# Reading a minibinder interface on a haloacid dehalogenase-like hydrolase

The target is a haloacid dehalogenase-like hydrolase from Myxococcota, possibly one domain of a larger protein. The site combines an exposed strand edge with neighbouring helices and loops, and offers both hydrophobic and charged side chains.

Target sequence: MICNVPYTRLAFKEQVTLLNRVLARCTSKPDAPPPVVIFDIDGTLVDNRPRTCAILKEFAVHMERRGLPMADRLASVSPEQLVYLLTESLELLGIFQTDMVAEIEAFWRVRFFSESYLCHDIPLLGAVSFVRACYEAGATCLYLTARDFPLMGRGSFQSLRDLGFPIGIPGTQLVLKPDAGMPDEAFKRLEASKVARVGEVIAAFDNEPSNCNIFHSIYPHSDTVLLDTQHLPGAPPLTEGIAAIENFYRKINS

Starting minibinder: MRFTEIARDDEVKVYQSDSDPNIFIWRYSDGLAVVPIIDEDGSVIIHPISLDNEAEIEYVDNDNL

Predicted structure:
């Protein structure tokens, strides 16, 4: 069943134009509300596929100890081999057995949604530089993440700091889900509407089309931008006017 | 205002307000301090502490942790 309208990623020059427009809007004015930029984390500011790779490599050690086949498939996994859903990633790696898939998923879930493995995340190209530029221009940088506070709150704060994002200083906020059981879209809808209390939302960045549609609906005058990385299968079509970009890279060398 | 240490690890100490048990401060070894605030809907917002407000805070360490 075809239920989504595809989106087209901007060419690099158009990406640069868009990002520079957002930066120009970050300049605060004495008679206007402070500018605010909303940033999702996973799949937007950071690539979390290395986190999954580390977990799968750890599981491969357990497979070898048990004499199980295909441990080498997990031991050598790279981020480029992973898709959004772990079960689909395992199928692409040749692991189909229902019991093995369930065991790997259980091992992964406990570790992926914890602070212990966040050190493996790497920022998207240009992400640290762009967020810092927004902050230095005068915008409030608001990290709105579906990570939950109990399992990942302290670790998420530390991860942003370690990667070099502005955090823990005036003009930054980190907003997290109350617990893992709250649906991500419901959380994003609830919290997105409250960001106007902080200032004027001039831009919002997220890798999930449904979240981008929510931000665009609430803040139709903002630059809402999809990071074309990975997202949940079966996502709704992007609302017209929402741009899609590859990353945050802005330098023109030629 | 007086905050008493209730937990620690290698990088952070957690302090609880003596006057309001629902208020906590995370203090990092480099001096950074933030407050996790639960909003009306249960979401958690991690805020920096204002420099003006931080000067009014007395931190009480607990060497028995």
């Amino acid at each position: 069943m075809i239920c989504n309208v595809p989106y087209t990623r901007l060419a690099f020059k158009e990406q640069v134009t868009l990002l520079n427009r957002v930066l120009a809007r970050c300049t605060s004015k004495p008679d206007a509300p402070p500018p605010v930029v909303i940033f999702d984390i996973d799949g937007t500011l950071v690539d979390n596929r290395p986190r999954t790779c580390a977990i799968l490599k750890e599981f491969a050690v357990h497979m070898e100890r048990r004499g199980l086949p295909m441990a080498d498939r997990l031991a050598s996994v790279s981020p480029e081999q992973l898709v959004y859903l772990l079960t689909e990633s395992l199928e692409l790696l040749g692991i189909f057995q229902t019991d093995m898939v369930a065991e790997i998923e259980a091992f992964w879930r406990v570790r992926f949604f914890s602070e212990s493995y966040l050190c493996h995340d790497i920022p998207l190209l240009g992400a640290v530089s762009f967020v810092r530029a927004c902050y230095e221009a005068g915008a409030t940088c608001l990290y709105l993440t579906a990570r939950d506070f109990p399992l990942m709150g302290r670790g998420s704060f530390q991860s942003l700091r370690d990667l070099g994002f502005p955090i823990g200083i005036p003009g930054t906020q980190l907003v997290l889900k109350p617990d893992a059981g709250m649906p991500d879209e419901a959380f994003k809808r609830l919290e997105a509407s409250k960001v106007a209390r902080v200032g004027e939302v001039i831009a919002a960045f997220d890798n999930e089309p449904s979240n981008c549609n929510i931000f665009h609906s609430i803040y139709p005058h903002s630059d809402t931008v999809l990071l074309d990385t990975q997202h949940l299968p079966g996502a709704p079509p992007l609302t017209e006017g929402i741009a899609a970009i590859e990353n945050f890279y802005r330098k023109i060398n030629s | 205002m007086r905050f008493t240490e209730i937990a620690r690890d290698d990088e952070v100490k957690v302090y609880q307000s003596d006057s309001d048990p629902n208020i906590f401060i995370w203090r990092y070894s480099d001096g950074l301090a933030v407050v996790p605030i639960i909003d009306e809907d249960g979401s958690v917002i991690i805020h920096p502490i204002s420099l003006d407000n931080e000067a009014e805070i007395e931190y009480v360490d607990n060497d028995n942790l």

All structures here are computed, and the effect of each sequence change is inferred from those predictions rather than measured. Each mutant is built on the best design so far, the incumbent, and compared with it. The binder has 65 residues, so every residue numbered above 65 belongs to the target.

## The pairing strand and its surroundings

Swap in V12N+I45L and the binder is predicted to end up weaker. Binder I45 sits on strand 5, which pairs with the target's strand edge, and rests against Q173 and V175. Leucine, branched differently, keeps only Q173. On strand 2, N12 gains a hydrogen bond to R154, which valine only grazes. Elsewhere W26 picks up G153, but E40 loses its salt bridge to R197. The losses seem to outweigh the gains, though neither substitution is isolated.

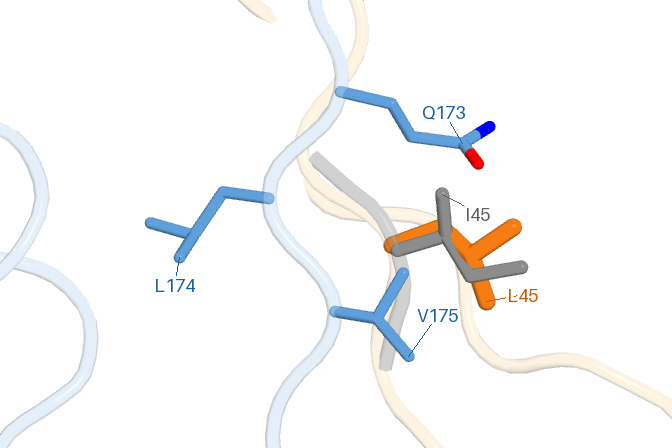
I45L beside target Q173, L174 and V175, with the old side chain gray, the new one orange and target residues blue. Each close-up shows one of several predicted models, with close polar atoms joined by dashes; the discussion ignores those that don't recur across predictions.

Predicted affinity for V12Q+V44E is badly compromised. Binder V44 lies against F149 while its backbone hydrogen-bonds to that of L176. The mutant cannot be placed reliably, so its contacts are unknown. A carboxylate in this hydrophobic spot is a plausible cause, although Q12 may contribute.

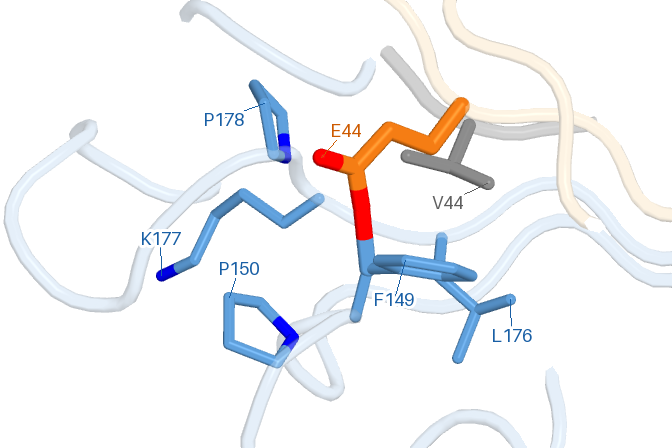
V44E with target F149, L176 and P178.

The H47Y+P48V substitutions reduce predicted affinity for the target. Further along strand 5, H47 leans on Q173, whereas tyrosine only brushes T172. P48 touches loop residues G168 and I169, and valine keeps just G168. Both positions lose packing, so either could be responsible.

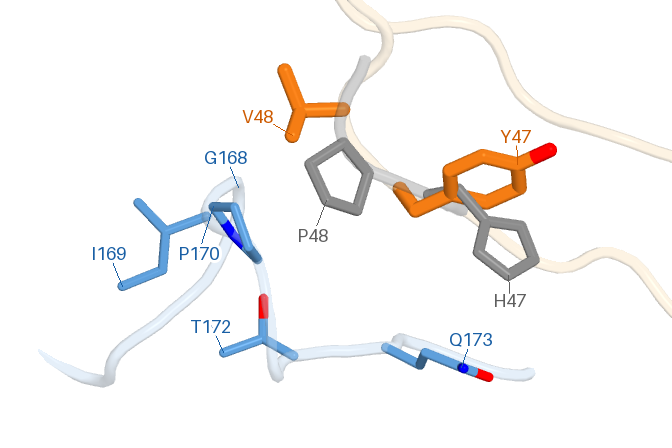
P48V and H47Y near target G168, I169, T172 and Q173.

In the D9Y+S43N mutant, modelled binding is far weaker than in the incumbent. D9 on strand 1 forms a salt bridge with R154, and S43 on strand 5 hydrogen-bonds to E191. No dependable complex emerges for the mutant, but tyrosine cannot supply the negative charge, and asparagine may need more room than serine leaves.

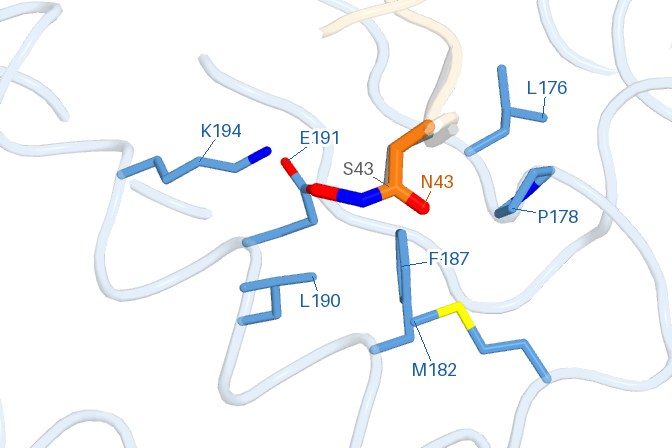
S43N among target L176, F187, L190, E191 and K194.

## The sheet face and the strand edge

Put in Y28F alone and the predicted result is a weaker binder. On strand 3, Y28 contacts both F157 and R161 of a target helix. Phenylalanine keeps F157 but no longer reaches R161, which suggests that the hydroxyl is useful in this incumbent because it extends the ring toward the arginine.

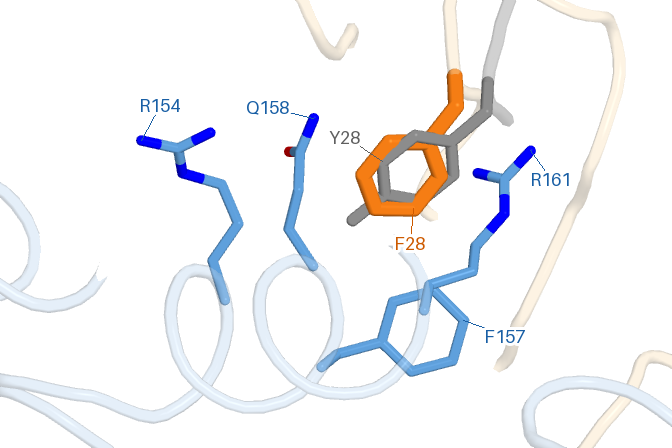
Y28F facing target F157, Q158 and R161.

For S43M+V44H, expected affinity falls sharply. Methionine gives up the serine's hydrogen bond to E191 and adds length, while histidine puts a polar ring where valine meets F149. Crowding beside the paired backbones is a reasonable guess, but the mutant's placement is too uncertain to confirm it.

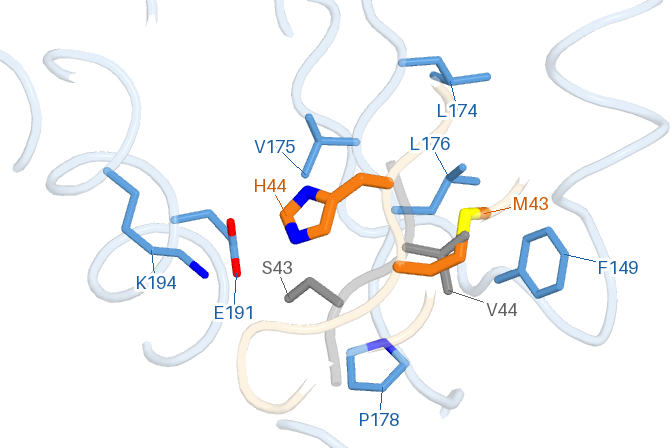
S43M and V44H, laid onto the earlier design's pose, with target F149, L176 and E191.

The E40K+I46W pair severely compromises computed affinity. Loop residue E40 pairs with R197, so lysine brings a positive charge toward a positive partner. I46 nestles among F157, L174 and L176 and makes a backbone hydrogen bond with L174, and tryptophan may be too large for that space. Without a trustworthy pose, both explanations stay open.

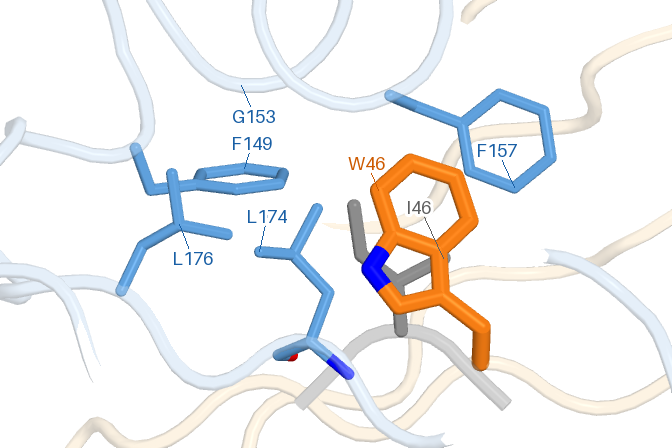
I46W among target F149, F157, L174 and L176.

With V44Q+I46T, the predicted hold on the target is much weaker than the incumbent's, and no clear binding geometry emerges. Both residues that pair with the target backbone become more polar. Glutamine and threonine can still make backbone hydrogen bonds, so the likelier cost is poorer hydrophobic cover for F149, F157, L174 and L176.

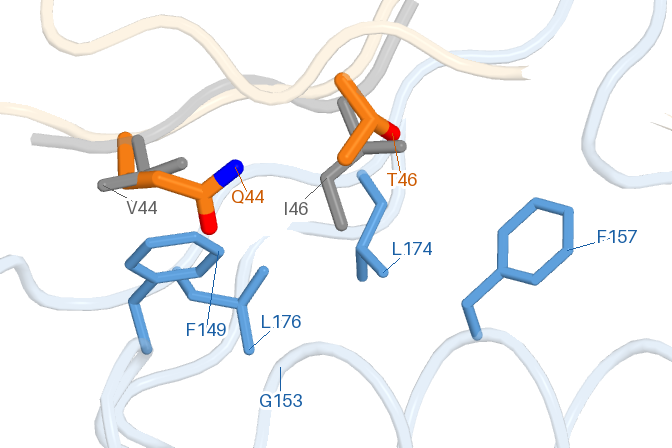
I46T and V44Q against target F149, F157, L174 and L176.

Swap in V12S+G42S and the binder is expected to be far weaker. V12 only skims R154, G42 on strand 5 only skims P178, and the mutant has no reliable pose, so contacts do not explain the size of the drop. Glycine may permit a backbone shape at the start of the strand that serine disfavors. The starting design remains the incumbent.

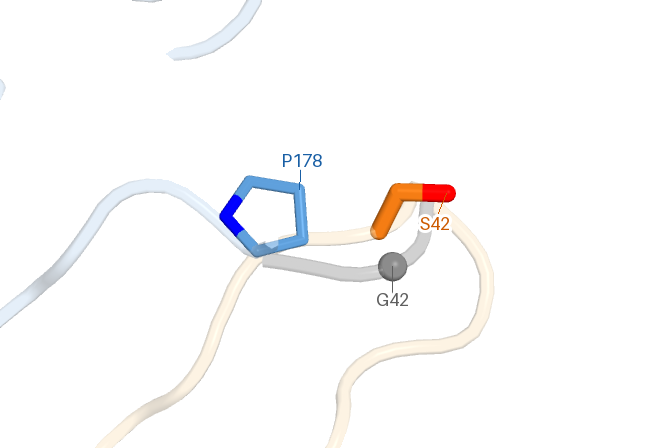
G42S next to target P178.

## Positions facing the target helices

Predicted affinity for P36L is greatly improved. Proline and leucine both contact F149 from strand 4, but leucine offers a larger hydrophobic surface and the backbone NH that proline lacks. Better packing, a more regular strand, or both could account for the gain. Around it, E11 trades a hydrogen bond to Q158 for a salt bridge with R154, Y28 leaves R161, and H47 leaves Q173. P36L is carried forward.

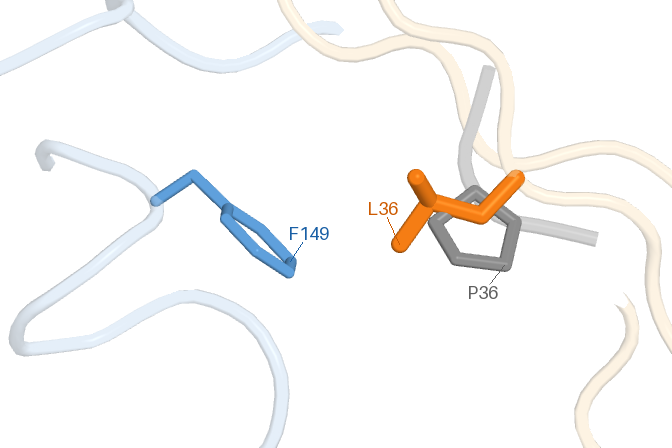
P36L against target F149.

The Y28F+S43A combination boosts modelled affinity. Position 28 keeps F157, and A43 still touches E191 without the hydrogen bond. V12 settles against R154 and E40 against K194, while L32 and V34 lose G168 and I45 loses Q173.

Why does Y28F fare differently here? In this incumbent, tyrosine has already lost R161, so removing its hydroxyl may cost little. Alanine may also suit the space at 43, but the credit cannot be divided. Both substitutions join the incumbent.

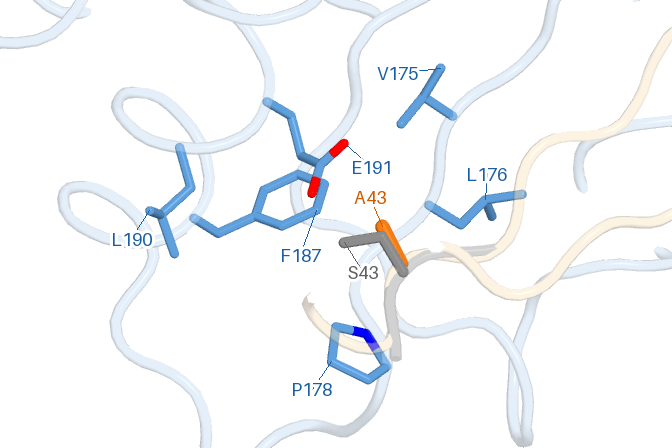
S43A near target V175, L176, F187 and E191.

## Binder loops and the interface rim

In the D52L+D63P mutant, predicted binding is stronger than in the incumbent. Neither loop position has a persistent target contact before or after, and the only contact change is that I45 regains Q173. That hardly explains the result, and an indirect effect through loop shape or reduced negative charge is possible. Both substitutions are kept.

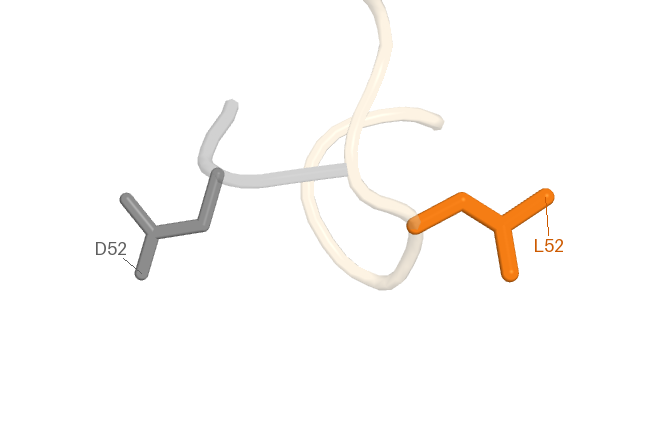
D52L, with the old binder laid onto the new pose and no target residue close enough to draw.

Put in E11D and the binder is predicted to bind about as well as the incumbent. Either acid forms a salt bridge from this loop to R154, so the shorter reach appears sufficient. E11 stays.

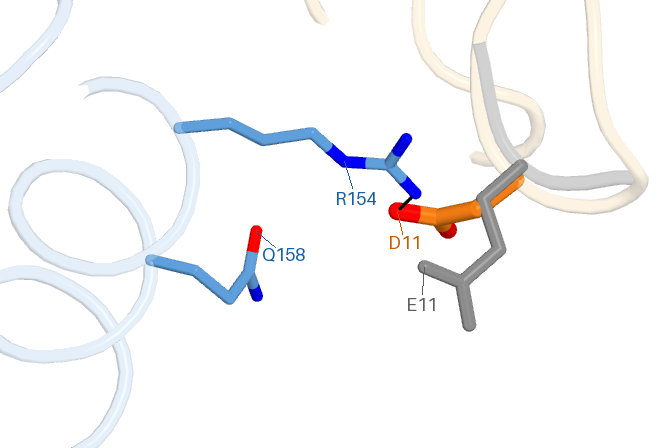
E11D beside target R154 and Q158.

Expected affinity for D41A+P48M is reduced. Loop residue D41 touches L190 and pairs with K194, while lying close to the like-charged E191. Alanine retains L190 but removes both the attraction and the repulsion. Methionine at 48 keeps the proline's current partners, I169 and P170, and I45 loses Q173. The missing salt bridge is a natural suspect, though P48M may share the cost.

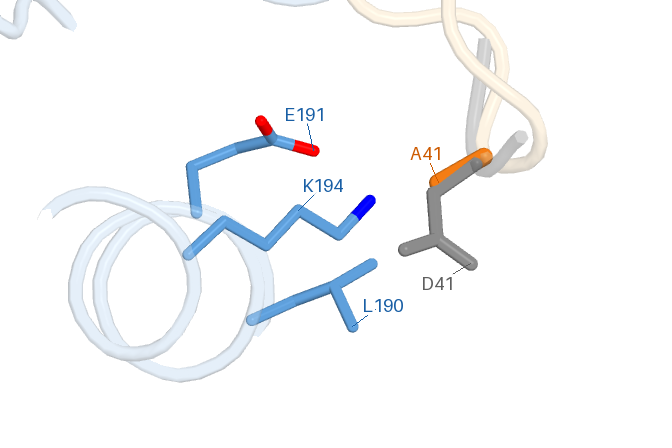
D41A with target L190, E191 and K194.

The N22D+H47N substitutions leave computed affinity about unchanged. Loop position 22 has no lasting target contact in either form. At 47, asparagine replaces the histidine's packing against Q173 with a hydrogen bond to the same residue, apparently a fair exchange. Neither is carried forward.

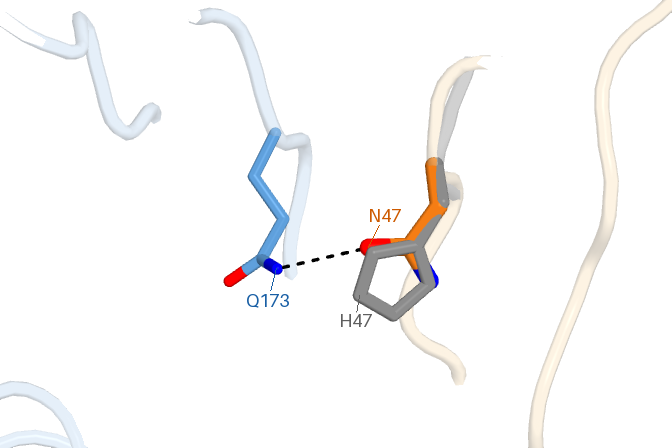
H47N beside target Q173.

In the A43K mutant, binding is predicted to be far weaker than in the incumbent. Lysine gains a salt bridge with E191 and a contact with V175, but also approaches the positive K194. The neighbouring acidic stretch suffers: D39 loses its salt bridge to K194, E40 loses its bridge to R197, and D41 comes off L190. One new ion pair seems a poor trade for that network.

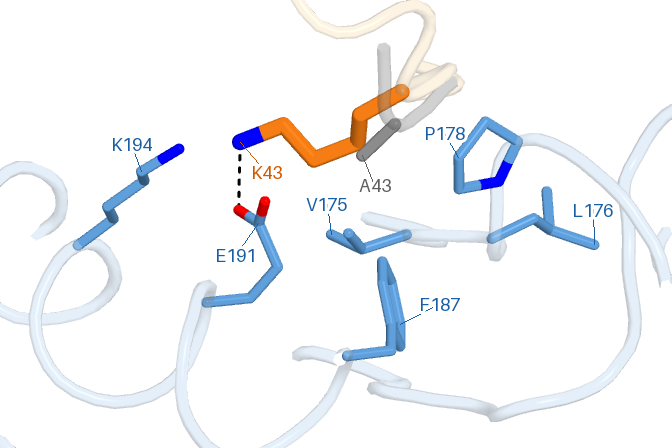
A43K among target V175, F187, E191 and K194.

## The interface as a whole

The best design overall carries Y28F+P36L+S43A+D52L+D63P. It is predicted to bind far better than the start, with a confidently modelled interface.

Final sequence: MRFTEIARDDEVKVYQSDSDPNIFIWRFSDGLAVVLIIDEDGAVIIHPISLLNEAEIEYVDNPNL

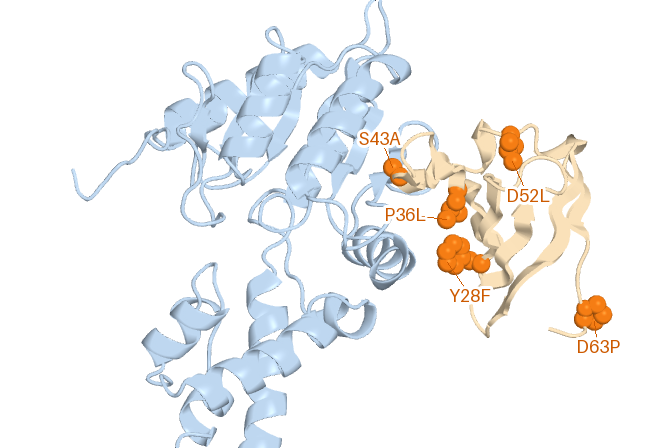
The final complex, with the target pale blue, the binder pale orange and side chains that differ from the start as orange spheres.

The predictions favor a binder strand that pairs with target L174 and L176, with the aliphatic V44 and I46 covering the adjacent hydrophobic patch. The rest of the sheet extends that cover, with W26 and L36 on F149 and with F28, L32 and V34 on F157. Leucine in place of proline at 36 is the one gain traced to a single substitution. Whether position 28 benefits from a hydroxyl appears to depend on its surroundings.

Around this core, the favored design meets the target's basic residues with acids: D9 and E11 at R154, D30 at R161, and D39, E40 and D41 at the K194 and R197 patch. Either acid serves at 11. Position 43 does best when small, and 47 accepts histidine or asparagine facing Q173.

The predictions argue directly against lysine at 43. On the less certain evidence of paired substitutions, they also discourage polar residues at 44, polar or very bulky ones at 46, removing the interface acids, and replacing G42, I45 or P48.